Met54 lay at the centre of the binding site on the target, a nitrite reductase/ring-hydroxylating ferredoxin subunit from Alcaligenaceae. This strand residue offered a flexible, nonpolar side chain against which a small helical binder could pack. All complexes described here were modelled, and every binding outcome was a prediction drawn from them rather than a measurement.

Target sequence: MNELFVAESDQIAEGQRQFIEHEGQQIAVLRVQGELVAYLNICPHQGGPVCEGMLIHKVVDVLDADRCHQGMRFDENTLHIVCPWHGWEFNARTGVSAGAGNWKLRSFPVQEREGKIYVRIL

Starting 63-residue minibinder: PLSPEEEYAAAIERVPDPRAKAIFRRYRAEWLELARRHGFPPDSPPYNSMFRHMLRRARKFVR

Folding the sequences together gives this model.
Amino acid sequence: MNELFVAESDQIAEGQRQFIEHEGQQIAVLRVQGELVAYLNICPHQGGPVCEGMLIHKVVDVLDADRCHQGMRFDENTLHIVCPWHGWEFNARTGVSAGAGNWKLRSFPVQEREGKIYVRIL
Amino acid sequence: PLSPEEEYAAAIERVPDPRAKAIFRRYRAEWLELARRHGFPPDSPPYNSMFRHMLRRARKFVR
């Protein structure tokens, strides 16, 4: 029974986010490459407001067979959310840390139906 | 000494690939707006941390 109304579908366009509060916790709902995701606005590193950070494209090394550096490019299909406190990156669609360790953002199920967006707390 | 914001702006101008340069400029504008919206004052630790993060990325494209 813990479903919260977030916004109308058109209030969260691509790359936009809305914040809701529930029992002292701030949850961000974002539209990332057509999909809605919801994350607790707490970075697992040291508690920073991860969802107030930038959405940026993953940058990948271009390496040859000898692993010599040939340059850089953007991975246009992969967005990371970057915590503004210490710059920790998480895949924006999965919440999984892009760096070392097995850190993951706390996520919540999101449903979009009849032009409205809802988050399930439990 | 230059702030992380000033260093990032300078690094963007040294990026040779015009498509990458445009992306880094867009990131600069987006961060300025997000920082204003969420209350990260200029030169505050989180404000500068994001610019350092973006600077590190941009420097990889300077060659």

Helix 2 of the binder ran from target Phe74 across Met54 to Phe19 and Glu52, while helix 3 extended from target Pro84 past Val82 and Glu89 to Met72. Each mutant was compared with its parent, the best design up to that point. Substitutions always refer to the binder.

## Positions 38 and 45

The pair p.His38Phe and p.Pro45Arg was predicted to be advantageous. Phe38 lay against target Phe19 and Glu52, as histidine had, and its less polar ring may have suited the aromatic neighbour better. Neither residue at position 45 touched the target consistently. Elsewhere, binder Arg19 gained a salt bridge to target Glu76, and binder Arg37 a hydrogen bond to the backbone of target Arg17. The credit could not be divided, and both substitutions were carried forward.

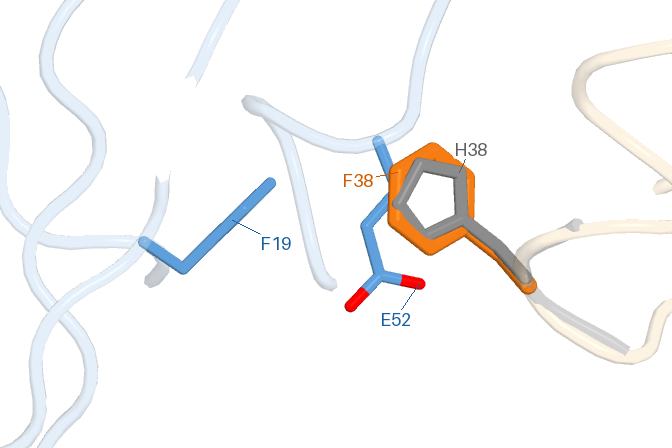
The p.His38Phe site, with the old side chain in gray, the new one in orange and target Phe19 and Glu52 in blue. In every panel, a dashed line is a polar contact in that particular model; the text follows the consensus of the predictions, so the two can differ.

## Positions 34 and 49

Computed binding went down with p.Leu34His and p.Ser49Asn. His34 exchanged leucine's packing on target Met54 for a hydrogen bond to the Glu52 backbone. Serine had bonded to the backbone of both target Pro84 and Trp85, whereas Asn49 reached only Trp85. Either loss could have been responsible.

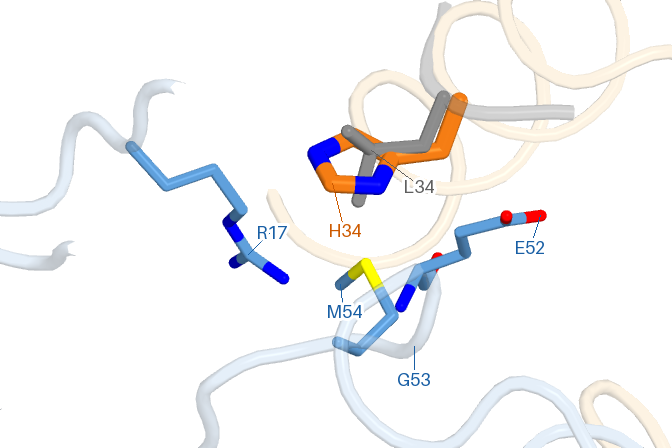
The p.Leu34His site with target Arg17, Glu52, Gly53 and Met54.

## Positions 23 and 27

The calculation disfavored p.Ile23Met combined with p.Tyr27Leu. Met23 preserved the contact with target Phe74. Leu27 still met target Met54 and Ile56, but lacked tyrosine's contact with Phe74 and its hydrogen bond to the His57 backbone, making it the likelier cause.

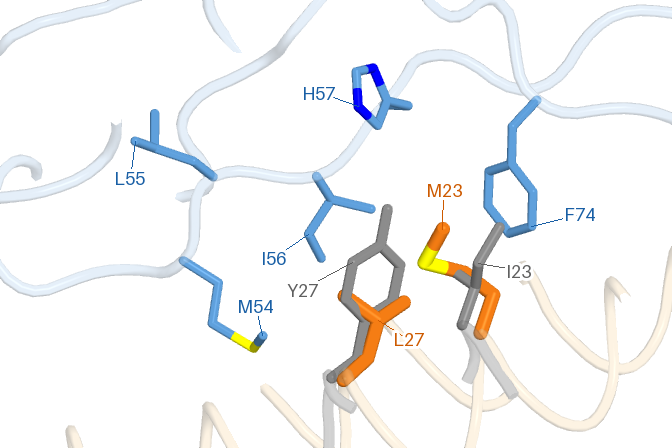
Substitutions p.Tyr27Leu and p.Ile23Met near target Met54, Ile56, His57 and Phe74.

## Positions 27 and 61

Predicted affinity decreased sharply with p.Tyr27Lys and p.Phe61Leu. Lys27 stayed on target Met54 and bonded to the Leu55 backbone, but lost Ile56, His57 and Phe74. Phe61 had rested on target Val59, Met72, Arg73 and Phe74, where the shorter leucine found no lasting contact. Removing both rings probably left this largely nonpolar surface poorly covered.

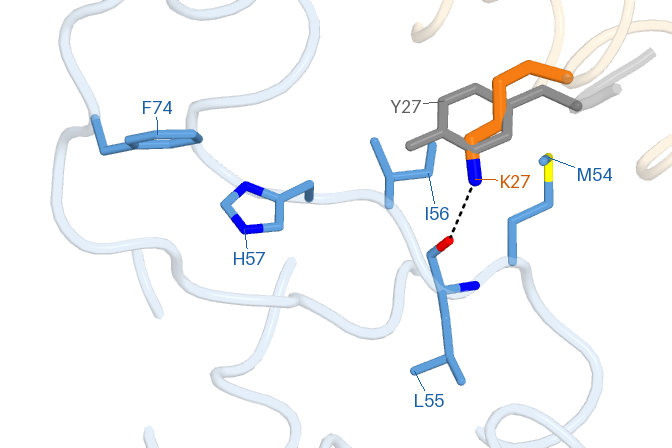
The p.Tyr27Lys site with target Met54, Leu55, Ile56, His57 and Phe74.

## Arginine at position 38

On its own, p.Phe38Arg was expected to reduce affinity. Arginine retained the contacts with target Phe19 and Glu52 and added a salt bridge to the latter, while binder Arg37 lost its backbone hydrogen bond. An exposed ion pair competes with water, and this one apparently did not compensate for the missing ring.

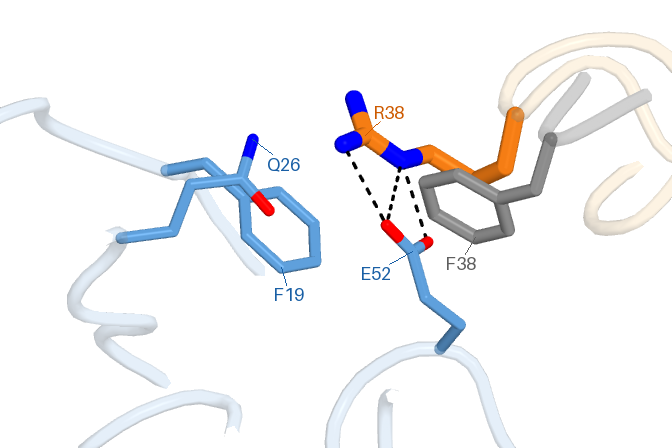
The p.Phe38Arg site with target Phe19, Gln26 and Glu52.

## Methionine at position 38

The substitution p.Phe38Met was predicted to be damaging. Methionine also reached target Phe19 and Glu52, but binder Arg37 again lost its bond and binder Glu30 left target Met54. Nonpolar character alone seemed insufficient, suggesting a preference for a flat, rigid side chain.

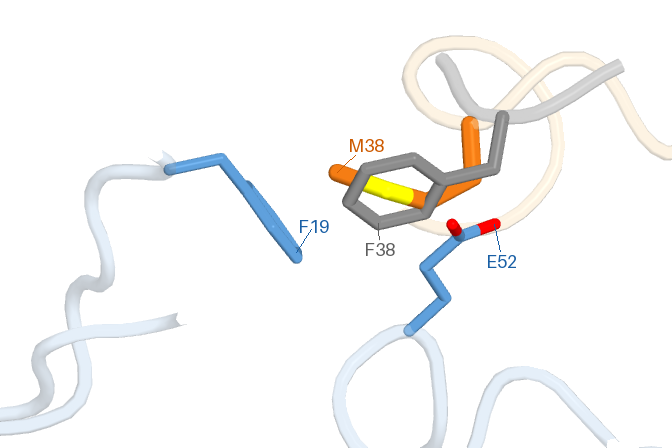
The p.Phe38Met site with target Phe19 and Glu52.

## Positions 19 and 34

With p.Arg19Glu and p.Leu34Lys, computed binding fell. Reversing the charge at position 19 removed the salt bridge to target Glu76. Lys34 still packed on target Met54 but brought a positive charge close to target Arg17. Both electrostatic changes were plausible liabilities.

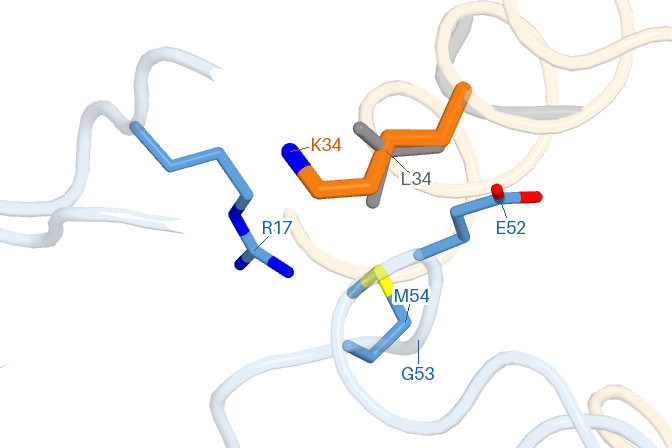
The p.Leu34Lys site with target Arg17, Glu52, Gly53 and Met54.

## Positions 20 and 27

The mutant carrying p.Ala20Val and p.Tyr27Leu was disfavored by the calculation. Valine, like alanine, only grazed target Phe74. Leu27 once more lacked the contacts with target His57 and Phe74, and binder Arg19 lost its salt bridge. A similar result with a different partner substitution strengthened the suspicion against leucine here.

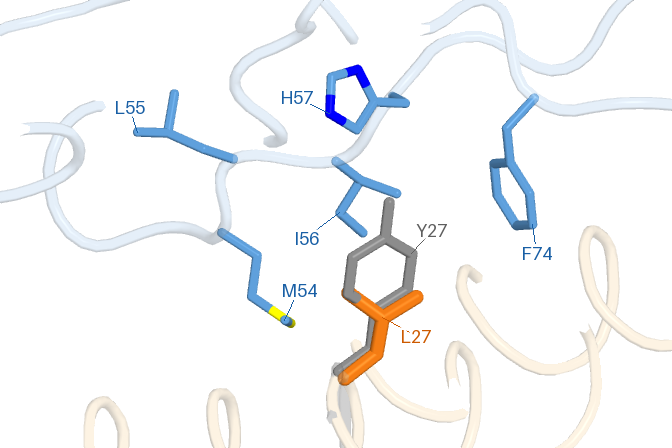
The p.Tyr27Leu site with target Met54, Ile56, His57 and Phe74.

## Position 53

A large decrease in predicted affinity followed p.His53Met. Histidine had packed on target Val82 and Glu89 while hydrogen bonding to Glu89 and the Gly87 backbone. Methionine touched target Ile56 and Val82 but made neither bond, and binder Arg19 and Arg37 also lost their polar contacts. Covering this spot without offering a hydrogen-bonding partner was probably costly.

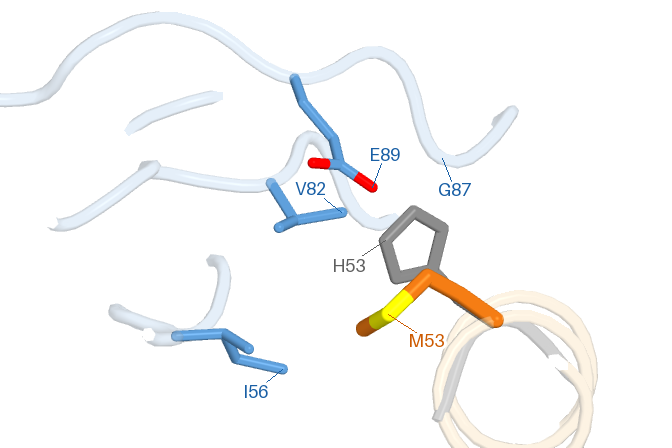
The p.His53Met site with target Ile56, Val82, Gly87 and Glu89.

## Tryptophan at position 27

Introducing p.Tyr27Trp was expected to reduce affinity. The larger ring kept the packing on target Met54, Ile56 and Phe74, but not the hydrogen bond to the His57 backbone, and binder Arg19 parted from target Glu76. Aromatic bulk seemed unable to replace a well-placed hydroxyl.

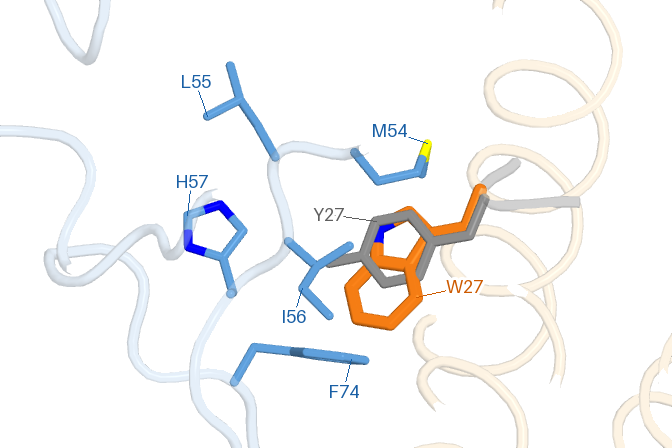
The p.Tyr27Trp site with target Met54, Ile56, His57 and Phe74.

## Positions 38 and 49

Together, p.Phe38Leu and p.Ser49Gly were predicted to be damaging. Leu38 touched target Glu52 but no longer Phe19. Gly49 merely brushed target Pro84, without serine's bonds to the Pro84 and Trp85 backbone. Glycine also tends to destabilize helices, so either substitution could have contributed.

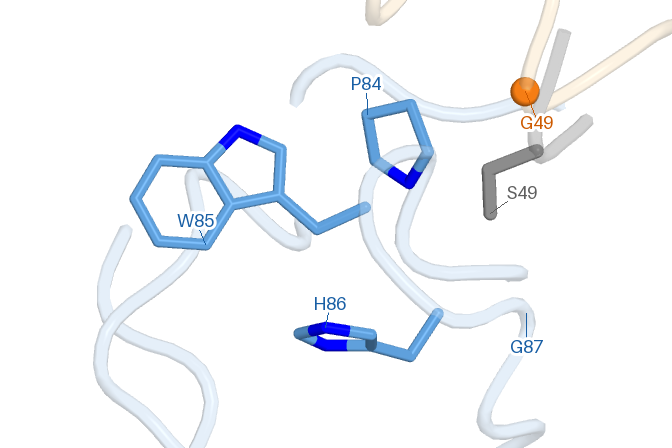
The p.Ser49Gly site with target Pro84, Trp85, His86 and Gly87.

## Positions 38 and 53

The combination of p.Phe38Tyr and p.His53Tyr was predicted to be tolerated, with no clear gain, and the parent was retained. Tyr38 kept a ring against target Phe19 and Glu52, although binder Arg37 lost its bond. Tyr53 gave up the bond to target Gly87 but kept that to Glu89, and packed on Ile56 and Val82. The contrast with methionine suggested that position 53 needed a polar ring able to engage Glu89, though opposing effects of the two substitutions could not be excluded.

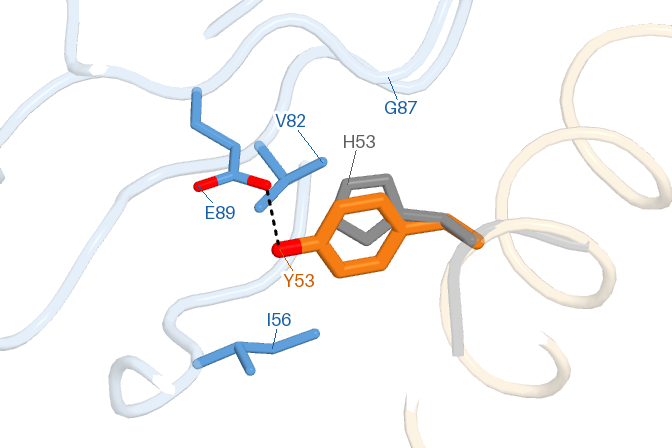
The p.His53Tyr site with target Ile56, Val82, Gly87 and Glu89.

## Arginine at position 23

Predicted affinity increased with p.Ile23Arg. Isoleucine had contacted only target Phe74. Arginine preserved that contact, packed against and hydrogen bonded to target His57, and formed a salt bridge with Glu76, which binder Arg19 relinquished. Its long aliphatic stem and charged tip appeared well matched to a nonpolar patch with a polar rim. This mutant became the parent.

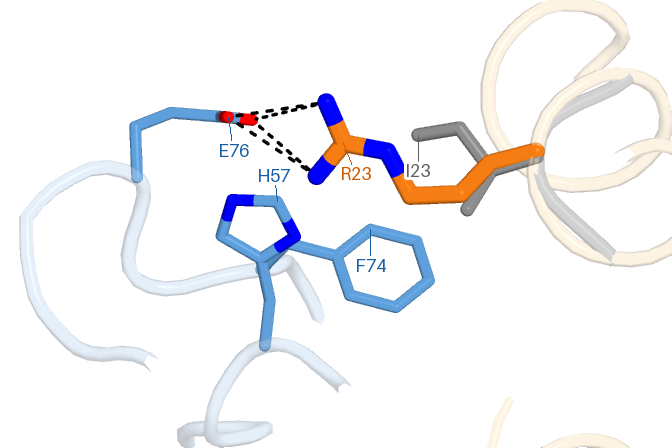
The p.Ile23Arg site with target His57, Phe74 and Glu76.

## Position 50

Computed binding was essentially unchanged by p.Met50Leu, which was not carried forward. Leucine lost methionine's contact with target Gly53 but still spanned Met54, Val82 and Pro84, apparently enough to fill this hydrophobic hollow.

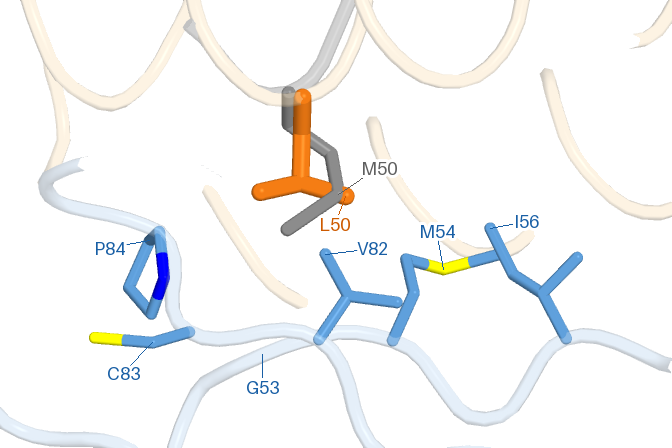
The p.Met50Leu site with target Gly53, Met54, Val82 and Pro84.

## Positions 34 and 50

The calculation strongly disfavored p.Leu34Ile with p.Met50Val. Ile34 kept target Met54 but lost the contact that leucine made with Arg17 in this parent. Val50 reached only target Pro84, leaving Gly53, Met54 and Val82. Valine was probably too short, although both new residues were also beta-branched, a shape less suited to helices.

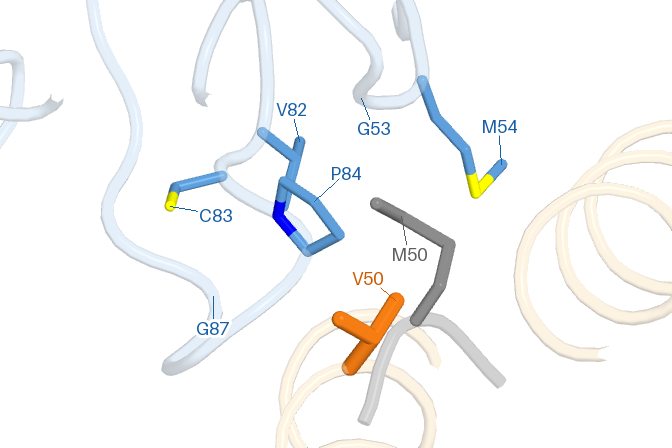
The p.Met50Val site with target Gly53, Met54, Val82 and Pro84.

## Phenylalanine at position 27

Computed binding went down with p.Tyr27Phe, which removed only the hydroxyl. The ring packed on target Met54, Ile56 and Phe74, but the parent's hydrogen bonds to the backbone and side chain of target His57 disappeared. This was the clearest evidence that bonding to His57, absent from every replacement at this position, underlay the preference for tyrosine.

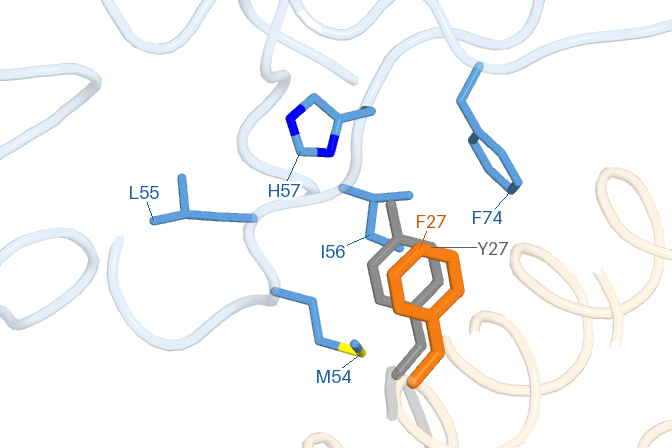
The p.Tyr27Phe site with target Met54, Ile56, His57 and Phe74.

## Glycine at position 23

The substitution p.Arg23Gly was expected to reduce affinity. Glycine maintained none of arginine's contacts with target His57, Phe74 and Glu76. This supported a direct role for the arginine side chain, though a less stable helix might also have contributed.

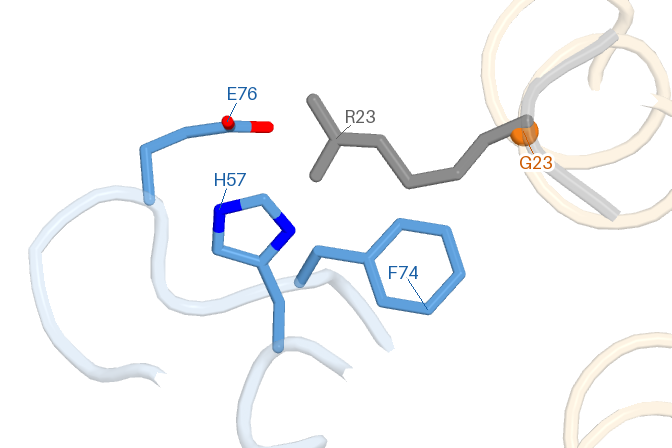
The p.Arg23Gly site with target His57, Phe74 and Glu76.

## Positions 57 and 60

The pair p.Arg57Leu and p.Lys60Leu was expected to enhance affinity. Leu57 kept the packing on target Ile56 and Val59, while giving up arginine's salt bridge to Glu89 and hydrogen bond to the His57 backbone. Leu60 lay on target Met72, as lysine had. Leucines may have covered these nonpolar residues without the cost of stripping water from charged groups. Their separate effects were unresolved, and both were kept.

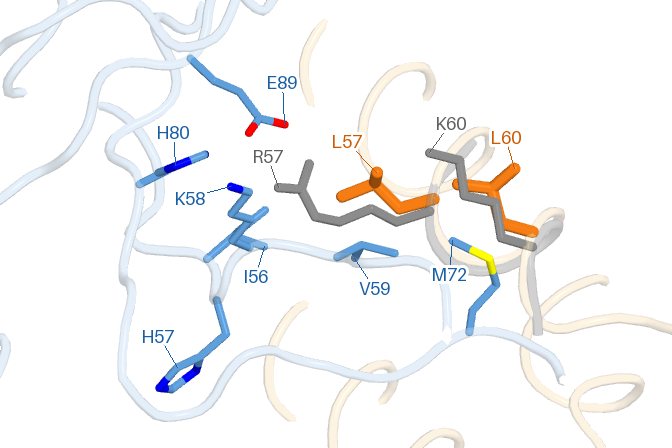
Substitutions p.Arg57Leu and p.Lys60Leu near target Ile56, His57, Val59, Met72 and Glu89.

## What the predictions favored

The best design overall carried p.Ile23Arg, p.His38Phe, p.Pro45Arg, p.Arg57Leu and p.Lys60Leu. Its predicted binding was far stronger than that of the starting design, and its interface was modelled with confidence.

Final sequence: PLSPEEEYAAAIERVPDPRAKARFRRYRAEWLELARRFGFPPDSRPYNSMFRHMLRLARLFVR

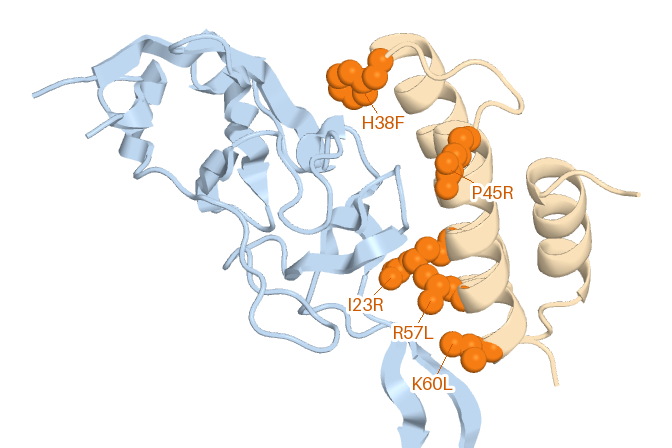
The final complex, with the target in pale blue, the binder in pale orange and side chains differing from the start as orange spheres.

The predictions favored broad nonpolar cover of the target, secured by well-placed polar groups. On binder helix 2, this meant tyrosine at 27 to bond with target His57, arginine at 23 to span Phe74 and Glu76, and an aromatic ring at 38 against Phe19. On helix 3, it meant methionine or leucine at 50 over target Met54, Val82 and Pro84, and a hydrogen-bonding ring at 53 facing Glu89. Evidence from paired substitutions also supported binder Leu34 on target Met54, Ser49 at the Pro84 and Trp85 backbone, and Leu57, Leu60 and Phe61 over the surface formed by Ile56, Val59, Met72 and Phe74.

The calculations argued against removing the hydrogen-bonding groups at binder positions 27 and 53 and, less directly, against shortening residues 50 and 61 or placing a positive charge at 34. A salt bridge alone did not justify a charged residue: arginine was favored at 23, disfavored at 38 and dispensable at 57.